# Reshaping a minibinder for an RNA 2',3'-cyclic phosphodiesterase

Our starting design is a 66-residue minibinder that sets three helices and a connecting loop against the RNA 2',3'-cyclic phosphodiesterase of Aquibacillus. Every structure and outcome here is a computed prediction, unconfirmed by experiment.

Target sequence: MTQSAHYFVAVPVNDFIQQWLEDWQIQLNKDSNVSYKNWTHPNDLHITLKFLGPVPEDKVENLTVKLDQISIKSFNLTIGQLETFGNPNKPRVLFAGVKKTQPLQHLFEKVEETCAQLGFQKESRGYRPHVTLAKKWSGGVLSDTTLMDIQSTFVETKEFYVNHFVVYRINPNKSPKYEVIKVLELT

Starting design: GMSDKEIEERVEEMFDEYDGEFPVNLDQYLDGYKASGGEISKELKEKLRKKFLKEKKKILKEEKNQ

Here is the predicted structure of the unmutated complex.
């Protein structure tokens, strides 16, 4: 009975940010113009650093040891405002933006370098940090005015102190579905 | 092992988890699956490659059109 577990490396949001973004999700889910098949469970809200895909258990253990050697100072992030990926008339992904600052970019690069040493190819596209709120659009076709009006209600930003990142295992049959298997402290 | 259908469902789940970005190399993804004891036929591998390329093109087109 062989099953491939999927893993990724991420910064989980803290309780304050989780409650704030959960309130956004509640408000957006009630908007008659907004419909998504998949809403991120509030306990699963995160900023992705690296998707790994299926990984053998012994390679995961080696990866966590290597990631633990990263020495980066804790830093603040700015989260917000509401944004989307994809066609603005049928926005594929609904997310809270994350300002790409030098410390966040540096953490991303160290994680990429560490994973590359273990055979995980670096992403060819630029890093676009974000916190996914919902995905798989299931609503009607929006006008550009409708999307802009929705976004104008969610313009607040908040600061978030980052002092750790994690390796997540994905458990697709659970809710919440992300299991922390290693906590990696910043300095 | 997983059936062909189960493998396809796991690939679609990974698309969902990556927020519309897929790992750069399908072969790297399948190598991890095989290293975990999985098996994949040549036919399924080619089907998945076509599916990956189709989804990637769709996402890129959507982002260009805004």
């Amino acid at each position: 009975m062989t099953q491939s577990a999927h893993y990724f490396v991420a910064v989980p949001v803290n309780d304050f940010i989780q409650q704030w973004l959960e309130d956004w999700q509640i408000q957006l889910n009630k908007d008659s113009n907004v419909s998504y098949k998949n809403w991120t469970h509030p306990n699963d809200l995160h900023i992705t650093l690296k998707f790994l895909g299926p990984v053998p258990e012994d390679k995961v253990e080696n990866l966590t040891v290597k990631l633990d050697q990263i020495s980066i100072k804790s830093f603040n992030l700015t989260i917000g405002q509401l944004e989307t990926f994809g066609n603005p008339n049928k926005p594929r992904v609904l997310f809270a933006g994350v300002k790409k600052t030098q410390p966040l970019q540096h953490l991303f690069e160290k994680v990429e370098e560490t994973c590359a040493q273990l055979g995980f190819q670096k992403e060819s596209r630029g890093y676009r940090p974000h916190v996914t709120l919902a995905k798989k659009w299931s609503g009607g076709v929006l006008s550009d005015t409708t999307l802009m009006d929705i976004q104008s209600t969610f313009v607040e930003t908040k600061e978030f102190y980052v002092n750790h990142f994690v390796v997540y295992r994905i458990n697709p049959n659970k809710s919440p579905k992300y299991e922390v298997i290693k906590v990696l402290e910043l300095t | 092992g997983m059936s062909d259908k189960e493998i396809e469902e796991r690939v679609e789940e990974m698309f969902d988890e990556y927020d519309g970005e897929f790992p750069v190399n399908l072969d790297q993804y399948l190598d991890g699956y095989k290293a975990s004891g999985g098996e994949i036929s040549k036919e399924l591998k080619e089907k998945l490659r076509k599916k990956f390329l189709k989804e990637k093109k769709k996402i890129l087109k959507e982002e260009k059109n805004q």

On the binder's first helix, E17 lies against target F51, I170 and Y178. In the following loop, D19 hydrogen bonds to target H130 and T132 and pairs with K135. The second helix covers target P54, P56 and F120, while the third offers glutamates to target R92, R125 and R128.

## 1. I59Q and E62D

Is the design with I59Q and E62D predicted to be the better binder? No, it is predicted worse than the start.

In the third helix, I59 grazes target R92 and E62 forms a salt bridge with it. The shorter aspartate may reach that arginine less easily, but this design cannot be placed reliably, so its contacts are unknown.

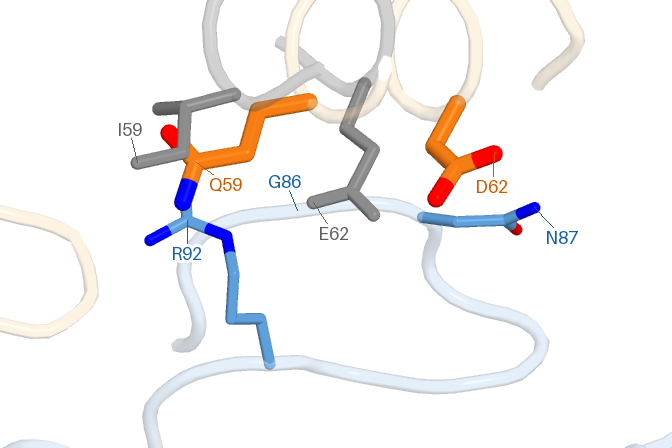
I59Q and E62D near target G86, N87 and R92, with old side chains gray, new ones orange and target residues blue. These views use one predicted model apiece and draw its polar contacts as dashes; the text follows the consensus of the predictions, so the two can differ.

## 2. P23H and E62L

Good or bad for binding: P23H with E62L? Bad, by prediction, so we keep the start.

Loop residue P23 only brushes target E123, while leucine cannot replace E62's salt bridge to target R92. The lost charge is a plausible cause, though no dependable pose emerges to show it.

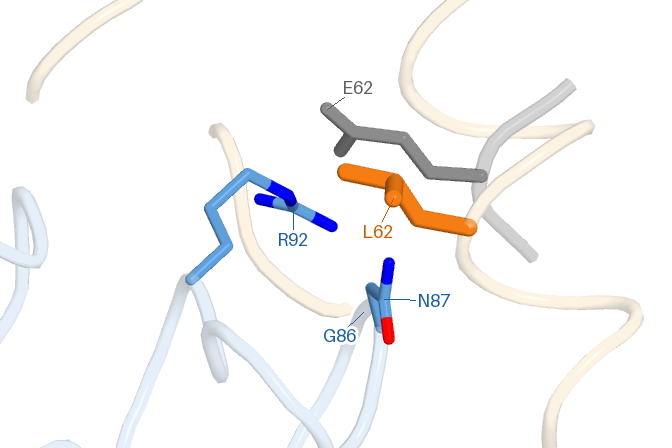
E62L beside target G86, N87 and R92.

## 3. Y18R and S36F

Do Y18R and S36F leave affinity intact? No, predicted affinity actually increases, and we carry both forward.

In the first helix, arginine keeps tyrosine's contact with target F51 and adds a salt bridge to E123. In the second, phenylalanine rests against target Q3, S4, P54 and V55, a patch serine hardly reaches. Either substitution could supply the gain.

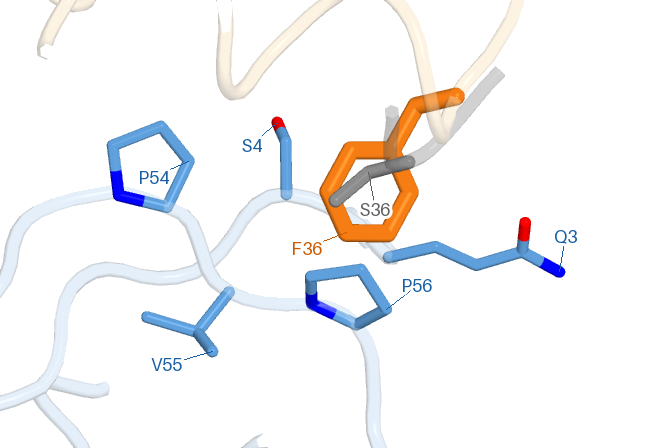
S36F with target Q3, S4, P54, V55 and P56.

## 4. E17K and G20N

Does the design with E17K and G20N outperform the best design so far? No, it is predicted to underperform.

E17 pairs with target K177 and hydrogen bonds to Y178. Lysine abandons both for target F8, H46, T48 and F51. In the loop, N20 gains hydrogen bonds to target R92 and R125, but the charge reversal may cost more than these return.

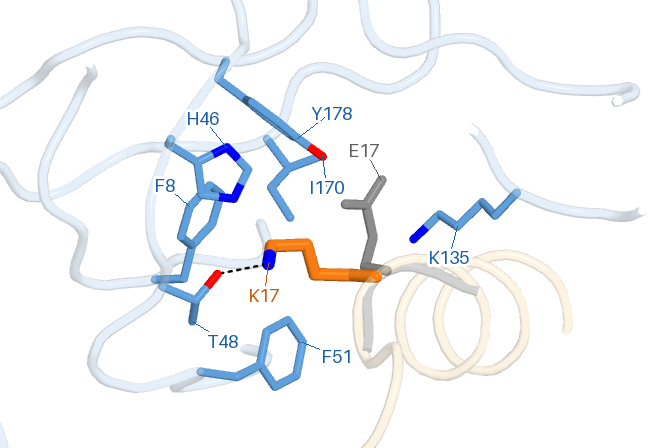
E17K among target F8, H46, T48, F51, K135, I170 and Y178.

## 5. E13Y and E21D

Are E13Y and E21D predicted to make a better binder? No, a far worse one.

Beforehand, first-helix E13 only skims target H6 and P172, and loop residue E21 has no stable partner. With the new design's placement uncertain, the contacts do not explain so large a loss.

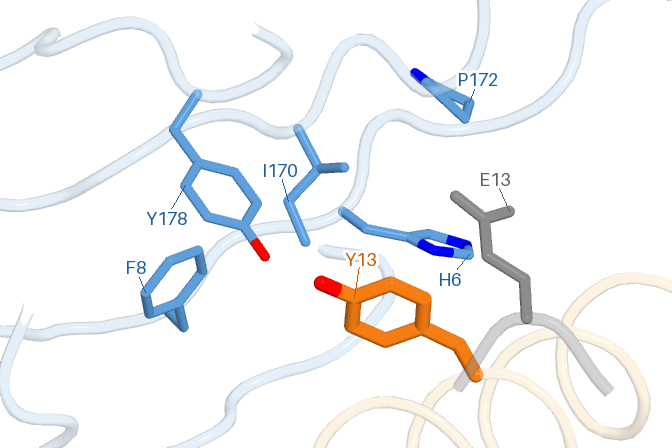
E13Y near target H6, F8, I170, P172 and Y178.

## 6. E13K and E21L

Are E13K and E21L good or bad for binding? Bad, the prediction says.

The same lightly engaged positions change, again without a trustworthy pose. Removing negative charge may be unhelpful near this basic surface, but that alone cannot explain the previous design, which keeps an acid at position 21.

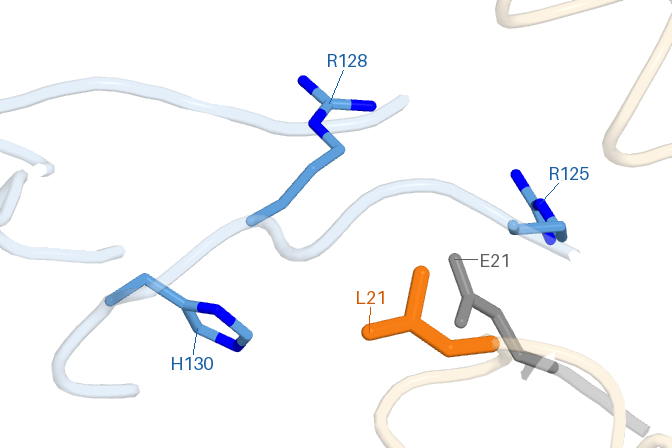
E21L near target R125, R128 and H130.

## 7. Q28K and F36S

Does affinity survive Q28K and F36S intact? No, predicted affinity drops.

Second-helix Q28 lies against target F120 and hydrogen bonds to the Q121 backbone, whereas lysine bonds to the backbone of target G119. Serine gives up F36's packing and merely grazes target M1 and Q3. We cannot divide the blame.

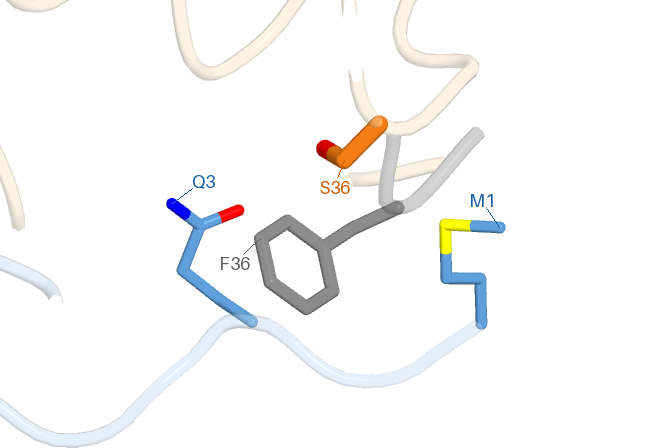
F36S near target M1 and Q3, with the old binder laid onto the new pose.

## 8. P23F and Y29S

Do P23F and Y29S outperform the best design so far? Yes, in prediction they do, and both stay.

Where proline has no lasting contact, F23 lies along target R125 and makes a backbone hydrogen bond to E123. Aromatic rings suit arginine's flat charged group, and replacing proline frees the backbone.

Second-helix S29 keeps target P54 but loses tyrosine's contacts with H6, F51 and G53. Binder R18's salt bridge also disappears, so a design can improve while shedding contacts.

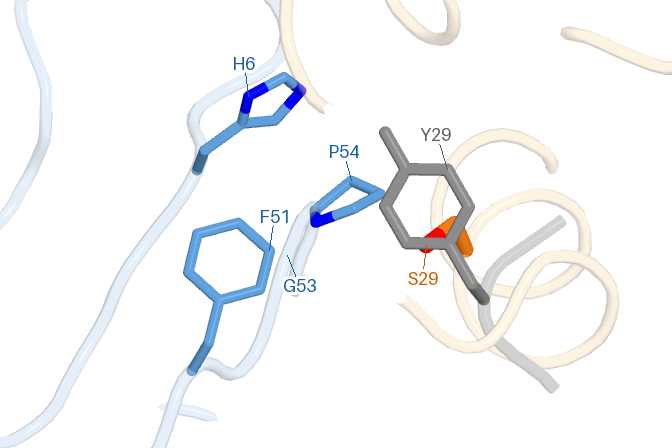
Y29S beside target H6, F51, G53 and P54.

## 9. A35E and G38I

Is the design with A35E and G38I predicted to bind better? Yes, and it becomes the best design so far.

On the second helix, E35 preserves alanine's contact with target P56 and reaches K59 for a salt bridge. In the next loop, I38 brushes target S4, where glycine has no steady partner. The charge pair looks the likelier contributor, but is not tested alone.

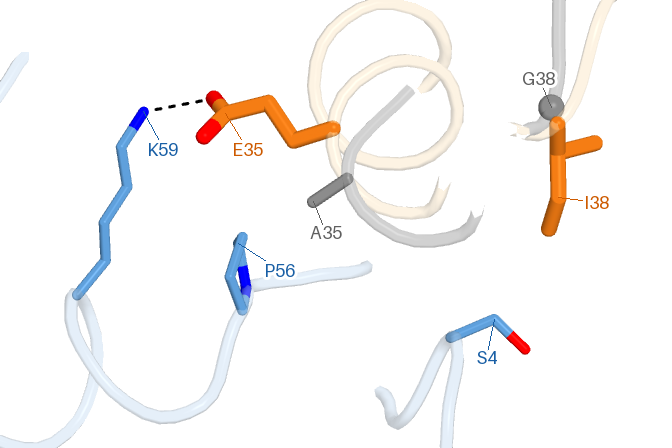
A35E and G38I with target S4, P56 and K59.

## 10. R18F and S29Y

Good or bad for binding: R18F with S29Y? Bad, as computed.

F18 keeps arginine's contact with target F51 and adds I170. Y29 extends beyond target P54 to regain H6, F51 and G53, while binder E17 loses touch with target F51. Perhaps the rings crowd this patch, or perhaps arginine's charge is missed.

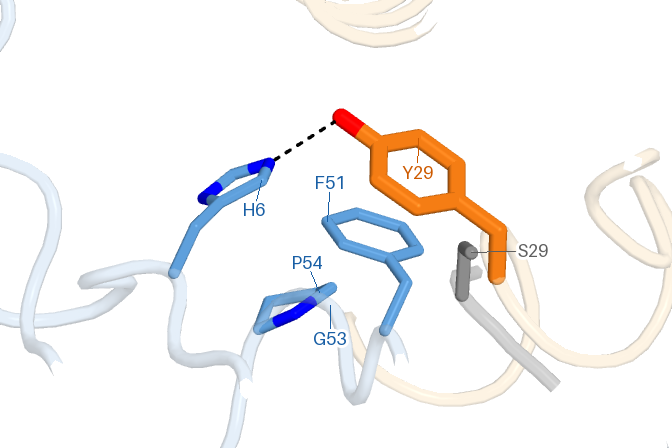
S29Y against target H6, F51, G53 and P54.

## 11. E17D and Q28V

Do E17D and Q28V leave affinity intact? No, predicted affinity falls sharply.

D17 retains the links to target I170, K177 and Y178 but loses F51. Valine forfeits Q28's packing against target F120 and its hydrogen bond to Q121. Reach may matter at both positions, even when charge is conserved.

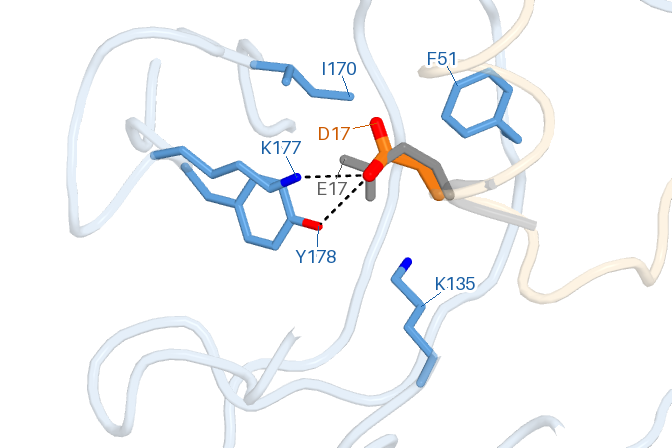
E17D among target F51, K135, I170, K177 and Y178.

## 12. F36A and K50R

Does the design with F36A and K50R outperform the best design so far? Yes, it is predicted to, and we keep both.

Of phenylalanine's broad patch, alanine retains only target S4, but binder I38 now settles against target Q3 and S4. Third-helix position 50 makes no steady target contact either way. Possibly the ring becomes dispensable once I38 can cover this surface.

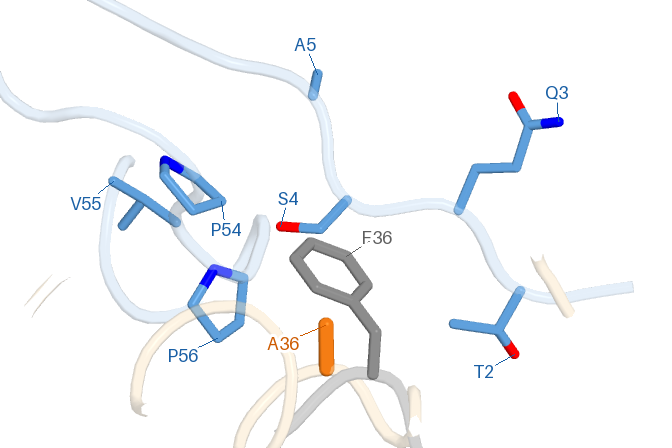
F36A with target T2, Q3, S4, A5, P54, V55 and P56.

## 13. D19V and Y33K

Are D19V and Y33K predicted to improve binding? No, the design is predicted far worse.

Valine cannot reproduce D19's side-chain bonds to target H130, T132 and K135. Lysine removes the second-helix ring that lies against target S4, H6 and P54 and hydrogen bonds to H6. Either loss could explain why no reliable pose remains.

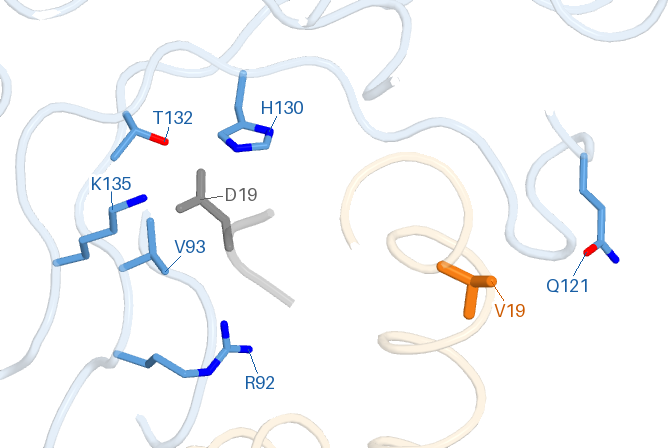
D19V laid onto the earlier design's pose, with target R92, V93, Q121, H130, T132 and K135.

## 14. G1S and R50K

Good or bad for binding: G1S with R50K? Neither: predicted binding is about the same, and we adopt neither substitution.

Serine trades G1's backbone hydrogen bond with target T2 for a glancing touch, and position 50 still has no target partner. Both sites appear tolerant of these modest changes.

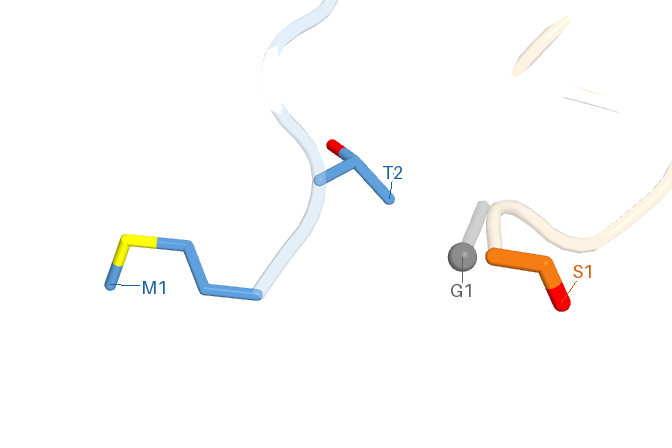
G1S beside target M1 and T2.

## 15. E21Q and F22L

Is affinity intact after E21Q and F22L? No, predicted affinity drops steeply.

By now, loop residue E21 forms a salt bridge with target R128. Glutamine loses it while staying against target F85 and H130. F22 spans target T48, F51, E123 and Y127, whereas leucine keeps only E123. Charge, ring or both may matter.

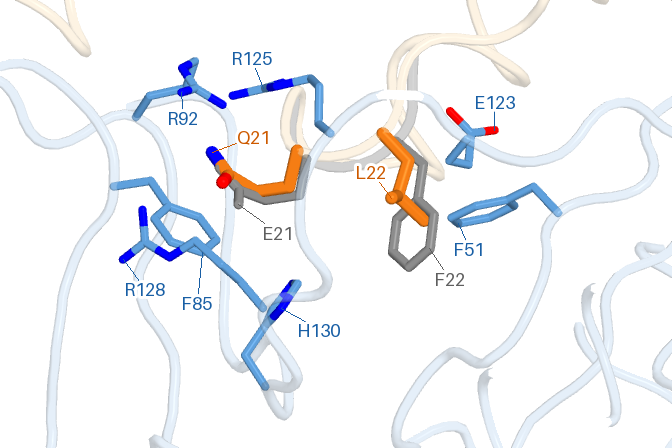
E21Q and F22L among target F51, F85, R92, E123, R125, R128 and H130.

## What does this target want?

The best design overall is design 12, predicted to bind far better than the start. It carries Y18R, P23F, Y29S, A35E, S36A, G38I and K50R.

Final design: GMSDKEIEERVEEMFDERDGEFFVNLDQSLDGYKEAGIEISKELKEKLRRKFLKEKKKILKEEKNQ

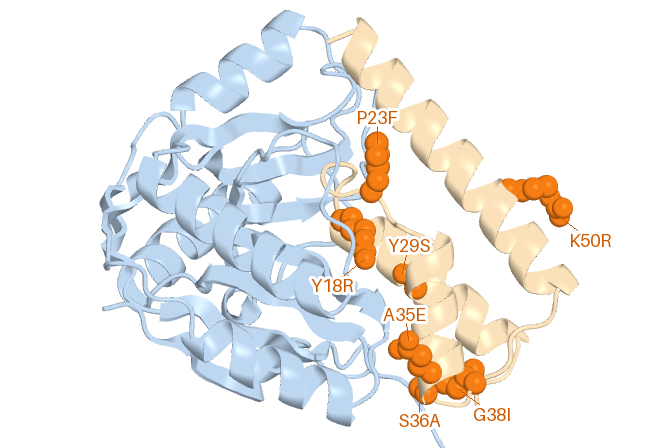
The final complex, with the target pale blue, the binder pale orange and side chains that differ from the start as orange spheres.

The predictions favor binder acids that reach the target's basic residues: E17 to K177, D19 to K135, E21 to R128, E35 to K59 and E62 to R92. They also favor aromatic F22 and F23 in the binder's loop, with Q28 and Y33 combining packing and hydrogen bonds on the second helix. Small residues at binder positions 29 and 36 fare well alongside R18, F23 and I38.

The predictions disfavor designs that shorten or reverse E17, shorten or neutralize E62, replace Q28, or strip the loop of its acids and rings. Extra aromatic bulk at binder positions 18 and 29 together also fares poorly. Because every substitution comes with a partner, each preference for a single residue remains an inference.